Engineer: The target is a histidine triad (HIT) protein from Bacteria candidate phyla: MAKYEPTTKDNKCVFCEIVKGNIPAPIFWESDTHMCFLAIDPNTEGFSVVISKEHFDSDPLSLPDEDLGKLIIASKKAAKVLENYFKDVGRVGFIIEGMGINHIHTKLFPMHGTGHLKGGKWEQLLFSHKEDIWIEKYDGYIISAGSKMADLEKLKDLALKLKNSQK

The starting minibinder is: SKYTVEEILFVILIKLQSSGEENPEDYAMELIKEFLKNQAGMEESEEFEKEAEELLEAVMEFLYS

The predicted pose of the binder on its target:
């Protein structure tokens, strides 16, 4: 079995082209070193991707410590925009799994319907699992779940609202 | 159309480069037609097929340029 090879091995990196301005994206947060845009196949409203403007491989373990730290801090800043905008979100999750597009990125997922969990009293909303899952060996790689292609006009509208919420 | 070629490329290239599909040309055409129908509001016609082929050419140029 061949080892994992990223889909962008022999191609231009689409994330780099977004950074260069050659391909537009629904960007709502940006710094000198990082940017965040809405995902095109979100599994929840506001699902976002934070990328470094500099190209690093997608494996977080291959980054210098300082650059990995800057990514996490950038991810926190972008996630705060999402948390502040979406009043029903109690927390934004972070995922870095290093798969898919070979350019380092953090996936942000706003957990809608958890806004009642702010304010210090937290109840576990997950039911007991009848069966736990153990993975002895992975048959492939794991990525965050996606869904259907999002409506691009709605993504552009949401990105603008997220931008405007930061003034 | 109400979308630039580059806006459509954003959608199509992200899906392609994250998918790992062995036959990216066929998958790209599927994605392009889905986009043209569902988001650009185009009905199947000679114009639809011509635009889909032009977009596919742009996608393939990006991938292999």
């Amino acid at each position: 079995m061949a080892k994992y090879e990223p889909t962008t091995k022999d191609n231009k990196c689409v994330f780099c082209e977004i950074v260069k301005g050659n391909i537009p994206a629904p960007i709502f947060w940006e710094s000198d070193t990082h940017m965040c845009f809405l995902a095109i196949d979100p599994n929840t409203e506001g699902f976002s991707v934070v990328i470094s403007k500099e190209h690093f491989d997608s494996d977080p373990l291959s980054l210098p410590d300082e650059d990995l730290g800057k990514l996490i801090i950038a991810s926190k800043k972008a996630a705060k925009v999402l948390e502040n905008y979406f009043k029903d979100v109690g927390r934004v999750g972070f995922i870095i799994e290093g798969m898919g597009i070979n350019h380092i990125h953090t996936k942000l997922f706003p957990m809608h319907g958890t806004g009642h969990l702010k304010g210090g009293k937290w109840e576990q909303l997950l039911f007991s699992h009848k069966e736990d899952i153990w993975i002895e060996k992975y048959d492939g790689y794991i990525i965050s779940a996606g869904s259907k292609m999002a409506d691009l006009e709605k993504l552009k509208d949401l990105a603008l609202k997220l931008k405007n919420s930061q003034k | 159309s109400k979308y630039t070629v580059e806006e459509i490329l954003f959608v199509i290239l992200i899906k392609l480069q994250s998918s790992g599909e062995e036959n990216p040309e066929d998958y790209a055409m599927e994605l392009i037609k889905e986009f043209l129908k569902n988001q650009a509001g185009m009905e199947e016609s000679e114009e639809f097929e011509k635009e889909a082929e032009e977009l596919l050419e742009a996608v393939m140029e990006f991938l292999y340029s």

Analyst: All structures and binding outcomes here are predictions, and experiments might disagree.

Engineer: The first trial is I14N, Q39G and S65E. Binder Ile14 touches target Val14, Phe15 and Ile40, while Gln39 hydrogen-bonds to the target's Ala150 and Leu152 backbone, and Ser65 to its Lys12. Does the binder become less sticky?

Analyst: Yes, much less, as predicted. Asn14 keeps only target Val14, and both other positions lose their hydrogen bonds. A polar amide probably suits that greasy patch poorly.

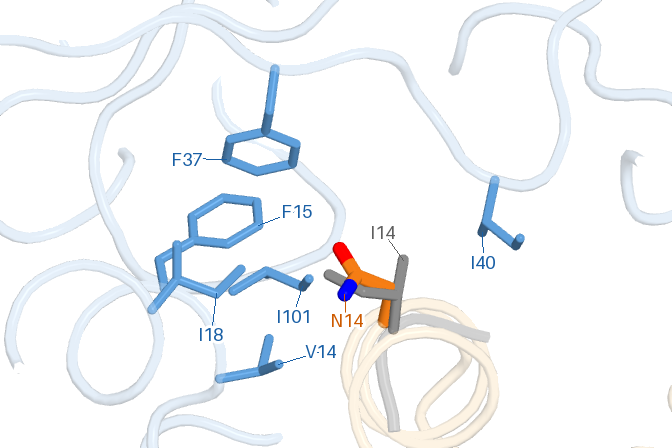
I14N beside target Val14, Phe15 and Ile40, with the old side chain gray, the new orange and the target blue. Here and below, any dashes link polar atoms that lie close in one sampled model; a bond that most other predictions lack is treated as absent in the text.

Engineer: Consider V11L, L13W and I14M. Binder Val11 meets target Met149 and Leu152; Leu13 and Ile14 share target Val14. Is binding raised, lowered or preserved?

Analyst: Predicted binding is greatly lowered. No reliable pose emerges, so crowding is only a guess.

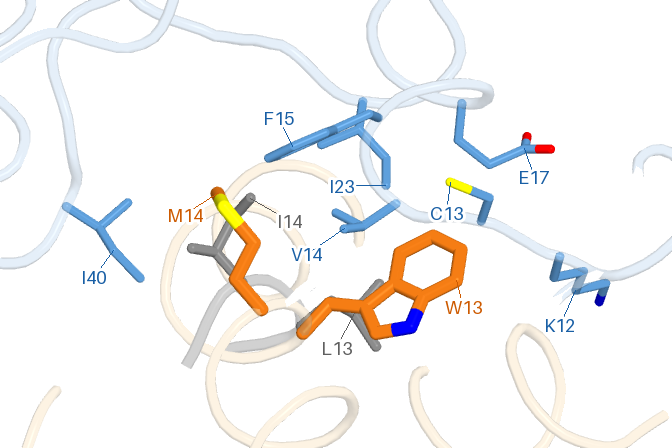
I14M and L13W near target Val14, Phe15 and Ile40.

Engineer: Suppose E6H, Q17F and Q39V are present. Binder Glu6 touches target Pro24, and Gln17 hydrogen-bonds to the target's Lys12 and Val14 backbone, as Gln39 does around Ala150. Is this a poorer binder?

Analyst: Yes, a poorer one is predicted. His6 keeps target Pro24, but Phe17 and Val39 offer only nonpolar contact. The lost hydrogen bonds probably matter.

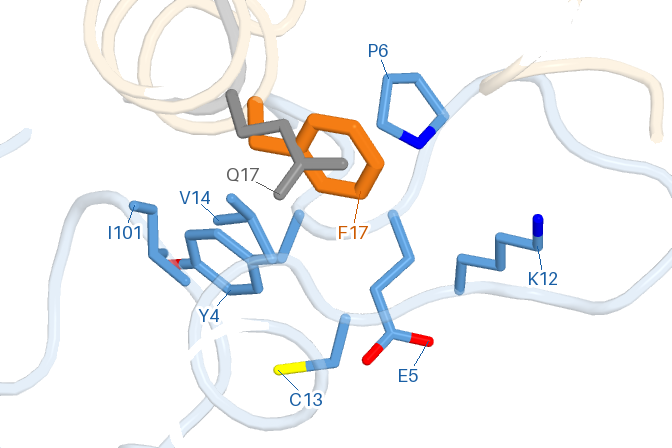
Q17F near target Lys12, Val14 and Ile101.

Engineer: Take E7V, F10Y and I12Y. Binder Glu7 forms a salt bridge with target Lys156, Phe10 nestles among target Ile18, Ile23, Pro26, Phe37 and Ile40, and Ile12 grazes target Met149. Stronger or weaker?

Analyst: Far weaker, by prediction, with no trustworthy pose. Valine cannot form that salt bridge, but no single swap can be blamed.

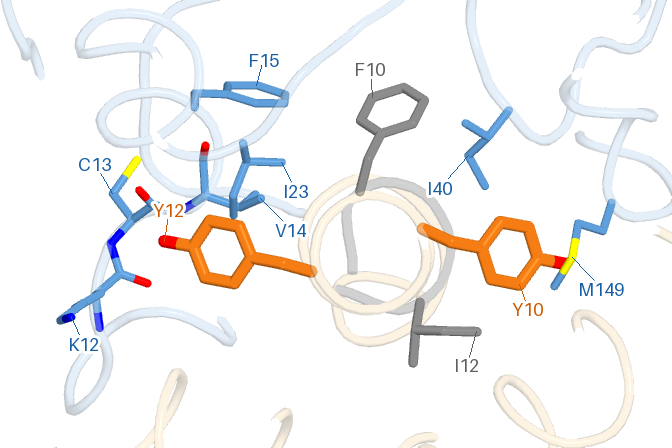
F10Y and I12Y overlaid on the working design's pose, near target Ile23, Ile40 and Met149.

Engineer: Next come E6Q, F10Y and F62R. Besides binder Glu6 at target Pro24 and Phe10 in its pocket, this changes Phe62, which covers target Lys12, Val14, Glu17 and Ile23. Is it worse?

Analyst: Yes, it is predicted to be far worse. Gln6 keeps its contact. Tyr10 hydrogen-bonds to the target's Leu38 backbone but loses its Phe37 and Ile40, and Arg62 only brushes target Lys12. Lost hydrophobic contact is the likely cost.

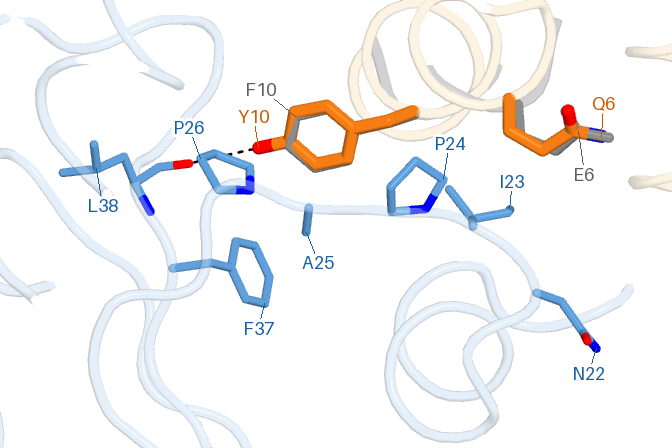
F10Y and E6Q near target Pro24, Phe37 and Leu38.

Engineer: Would F10Y with S18G and F35W bind better or worse? Outside the Phe10 pocket, binder Ser18 touches target Ile101, and Phe35 rests against target Met149 and Leu152.

Analyst: Much worse, in the model. Trp35 keeps both partners, while Gly18 hardly reaches the target and may loosen the helix. Tyr10 again trades nonpolar contacts for a hydrogen bond, apparently a poor exchange.

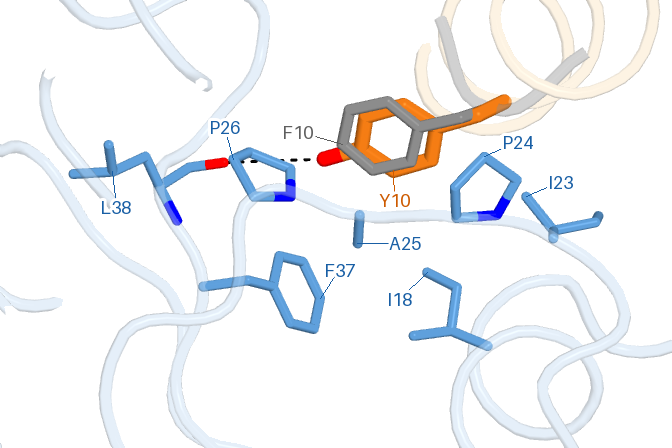
F10Y among target Ile23, Phe37 and Leu38.

Engineer: With Y3I, F10W and L63H, is the binder less sticky? Binder Tyr3 lies against target Leu152 and Glu153, Phe10 fills the pocket, and Leu63 meets target Asn11.

Analyst: Yes, far less sticky in the prediction. Ile3 loses target Glu153, His63 retains only a backbone hydrogen bond, and Trp10 loses target Phe37. The larger ring may fit poorly.

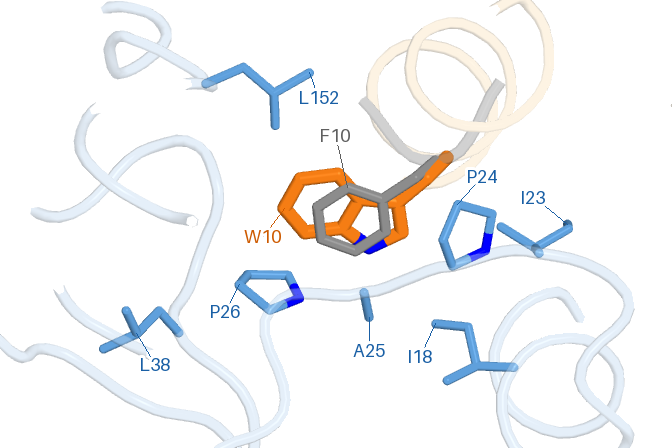
F10W among target Ile18, Ile23 and Pro26.

Engineer: Consider K2H, Q17L and Q39H. Binder Lys2 skims target Glu153, and both glutamines bond to target backbone. What happens to binding?

Analyst: Predicted binding drops. His2 has no stable contact, His39 bonds to the target's Met149 backbone instead, and Leu17 touches target Val14 and Ile101 without hydrogen bonds. Again, the amides seem hard to replace.

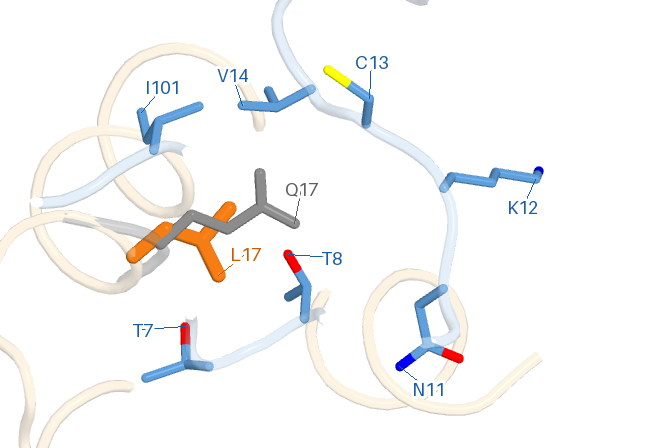
Q17L near target Lys12, Val14 and Ile101.

Engineer: Suppose we have Y3F, E51Y and A58L. Binder Tyr3 touches target Leu152 and Glu153; Glu51 and Ala58 make no lasting target contact. A poorer binder?

Analyst: No, a better one is predicted, and all three swaps enter the working design. Phe3 keeps both partners, Tyr51 and Leu58 stay off the interface, and binder Glu7 sits closer against target Lys156. The contacts don't clearly explain the gain.

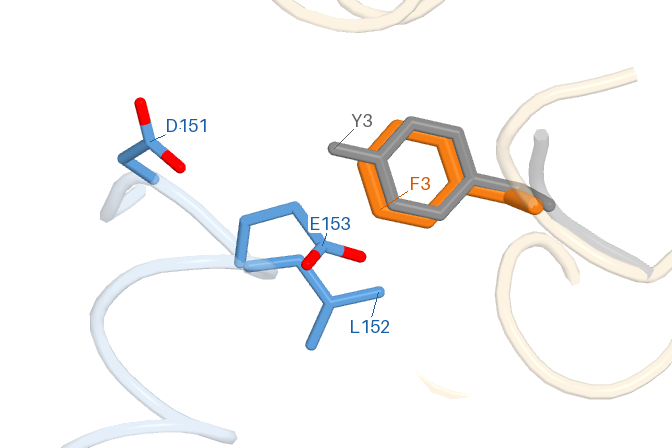
Y3F beside target Leu152 and Glu153.

Engineer: Now F10M, V11F and Q17Y, changing binder Phe10 in the pocket, Val11 by target Met149, and Gln17, bonded to the target's Lys12 and Val14 backbone. Stronger or weaker than the working design?

Analyst: The prediction is much weaker. Met10 reaches fewer pocket residues, Phe11 adds target Ile40 and Ala150, and Tyr17 loses the hydrogen bonds. Neighboring binder residues lose contacts too, so the new rings may displace the helix.

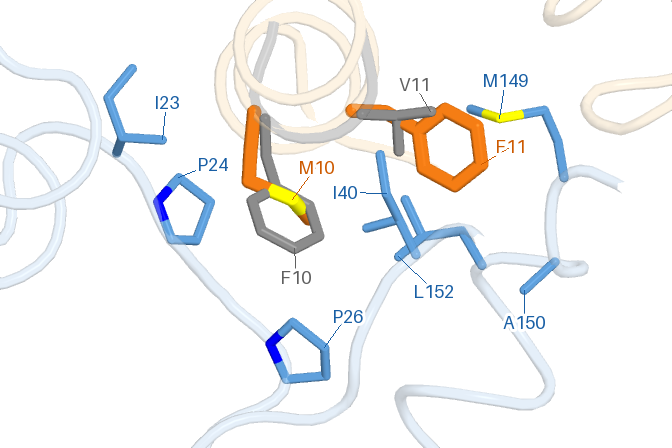
F10M and V11F near target Ile23, Ile40 and Met149.

Engineer: Is the variant with I12L, S18L and F35R worse? Binder Ile12 has no steady partner, Ser18 touches target Ile101, and Phe35 touches target Leu152.

Analyst: Yes, far worse by prediction, and its pose is uncertain. Arginine may be unwelcome on that nonpolar surface.

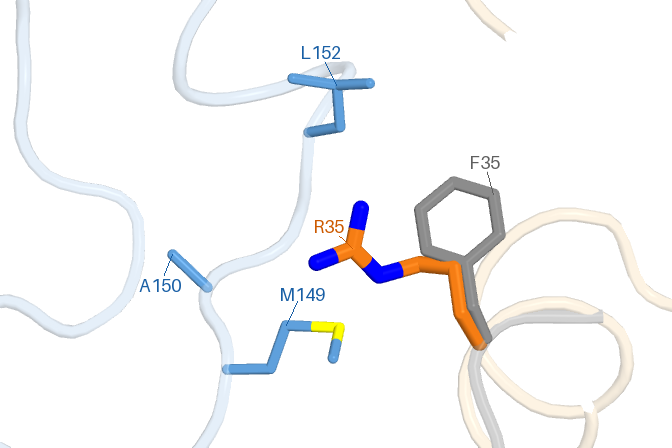
F35R overlaid on the working design's pose, near target Met149 and Leu152.

Engineer: Would S18D, S19A and E21L bind better or worse? Binder Ser18 meets target Ile101, Ser19 grazes target Tyr141, and Glu21 has no regular contact.

Analyst: Better, as modelled, so all three carry forward. Asp18 keeps target Ile101, and its backbone hydrogen-bonds to target Tyr141, perhaps offsetting repulsion from target Asp41. Ala19 and Leu21 make only glancing contact.

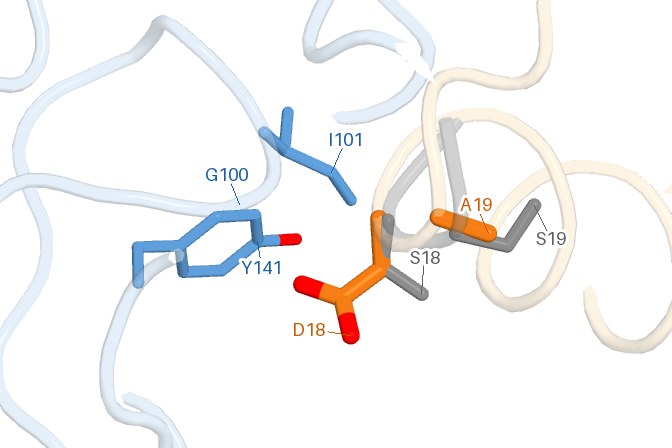
S18D and S19A near target Ile101 and Tyr141.

Engineer: Do D18E, G20L and E22L make it less sticky? Binder Asp18 holds target Ile101 and Tyr141, Gly20 brushes target Lys3, and Glu22 rests against that lysine.

Analyst: Yes, predicted stickiness falls sharply. Glu18 loses both contacts yet stays near the like-charged target Asp41. Leu20 reaches target Pro6, and Leu22 skims target Tyr4. Losing glycine may also strain the loop.

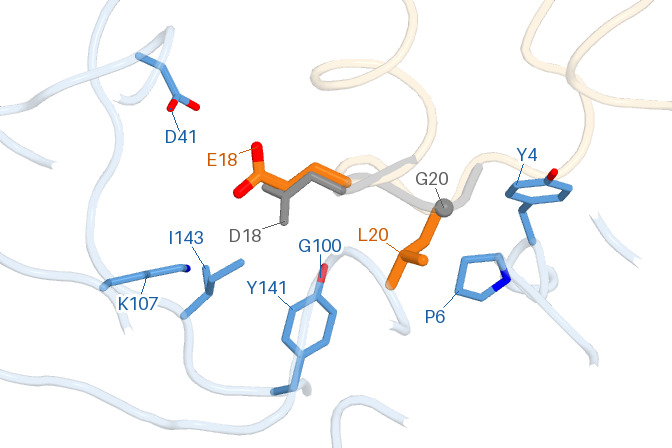
D18E and G20L near target Pro6, Asp41 and Tyr141.

Engineer: Consider F10Y, Q17Y and S65D. Binder Phe10 occupies the pocket, Gln17 bonds to the target's Lys12 and Val14 backbone, and Ser65 now only skirts that lysine. Raised, lowered or preserved?

Analyst: Computed binding is greatly lowered. Tyr10 again loses target Phe37, Tyr17 keeps only the bond to target Lys12, and Asp65 loses contact. Every Tyr10 variant fares badly, suggesting the hydroxyl is a liability, though it never appears alone.

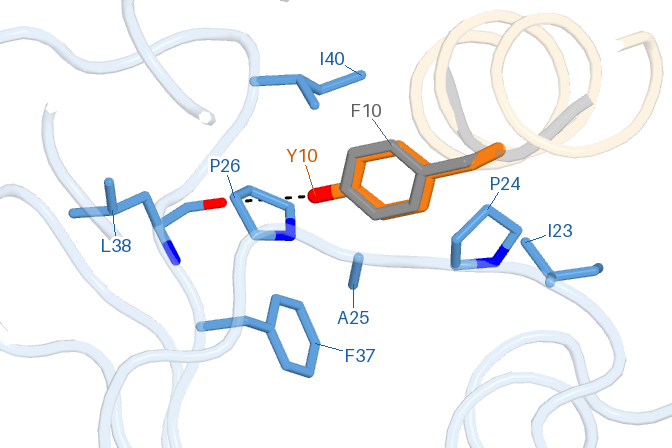
F10Y among target Phe37, Leu38 and Ile40.

Engineer: Suppose I14L, F62I and S65Y are present. Binder Ile14 meets target Val14, Phe15, Ile40 and Ile101, Phe62 spans target Lys12 to Ile23, and Ser65 grazes target Asn11. Poorer?

Analyst: Yes, far poorer in the prediction, without a dependable pose. The swaps at 14 and 62 stay hydrophobic, so shape may matter too.

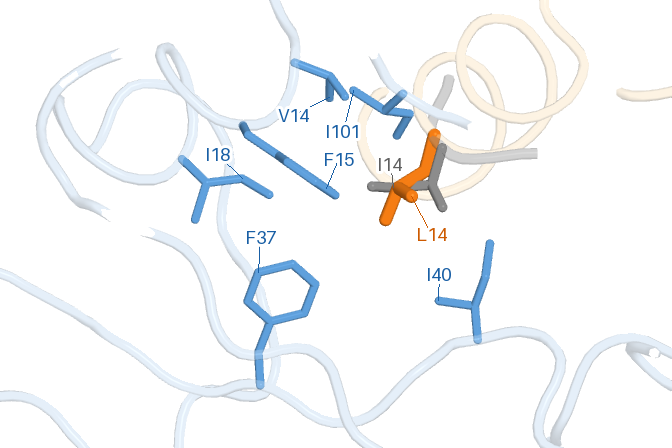
I14L near target Val14, Phe15 and Ile40.

Engineer: Stronger or weaker with L13A, E22K and L63H? Binder Leu13 touches target Val14, Glu22 touches target Lys3, and Leu63 brushes target Asn11.

Analyst: Predicted binding is much weaker. Ala13 scarcely reaches target Val14, Lys22 only grazes target Glu5, and His63 loses contact. Leaving the target's valine less covered may contribute.

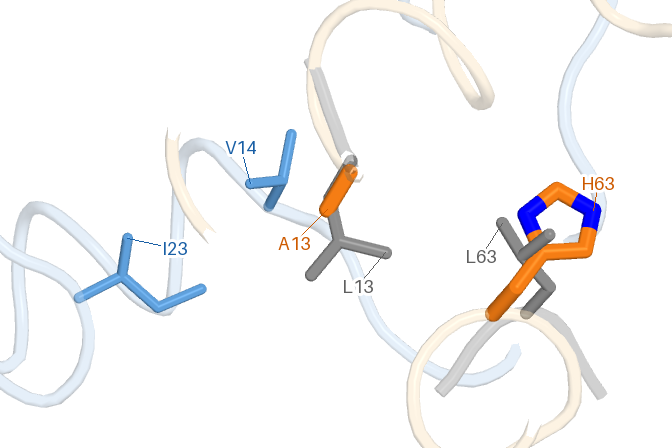
L13A and L63H near target Val14 and Ile23.

Engineer: Is the variant with F10M, I12V and A19L worse? Binder Phe10 sits in the pocket, Ile12 has no steady partner, and Ala19 skims target Tyr141.

Analyst: No, it is predicted to be better, and becomes the working design. Met10 touches target Ile23, Ala25, Pro26 and Leu152, Val12 stays clear, and Leu19 brushes the target's N-terminus. With the pocket less filled, contacts don't explain the gain. The earlier Met10 setback may owe more to V11F or Q17Y.

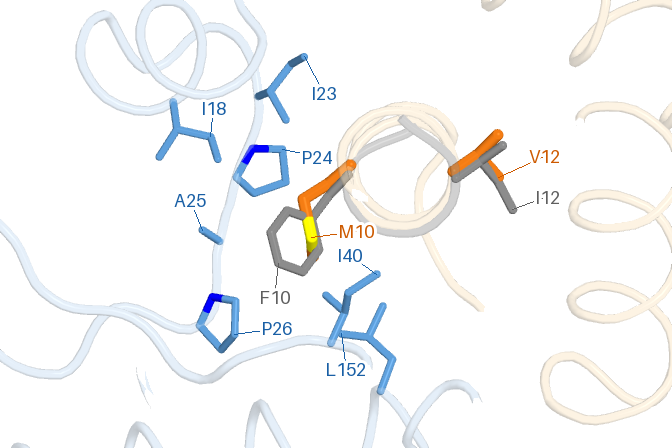
F10M and I12V near target Ile23, Pro26 and Leu152.

Engineer: Which design is best overall?

Analyst: That one, with a confident modelled interface and far better predicted binding than the start: SKFTVEEILMVVLIKLQDLGLENPEDYAMELIKEFLKNQAGMEESEEFEKYAEELLELVMEFLYS

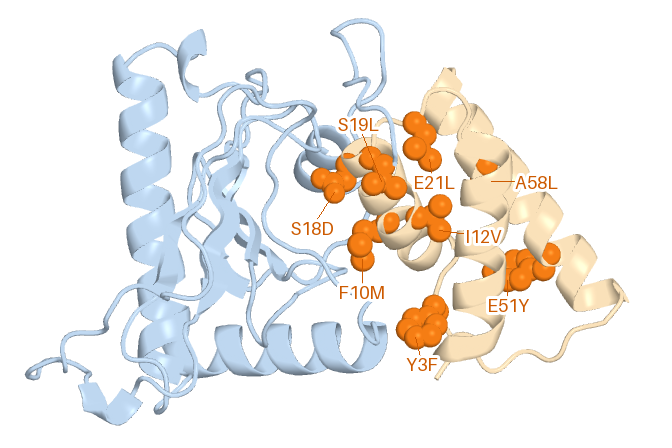
The final complex, with the target pale blue, the binder pale orange and changed side chains as orange spheres.

Engineer: What does this target want from a binder?

Analyst: The predictions favor a hydrophobic core: binder Phe10 or Met10 in the pocket by target Ile23 and Pro26, Leu13, Ile14 and Phe62 around target Val14, and Phe3, Val11 and Phe35 at target Leu152. They also favor binder Gln17 and Gln39 bonding to target backbone, a short side chain such as aspartate at 18, and salt bridges from binder Glu7 and Lys15 to target Lys156 and Asp41.

They disfavor tyrosine or tryptophan at binder position 10, replacing Ile14 or either glutamine, and arginine at 35 or 62. Since swaps always come in groups, each preference remains an inference.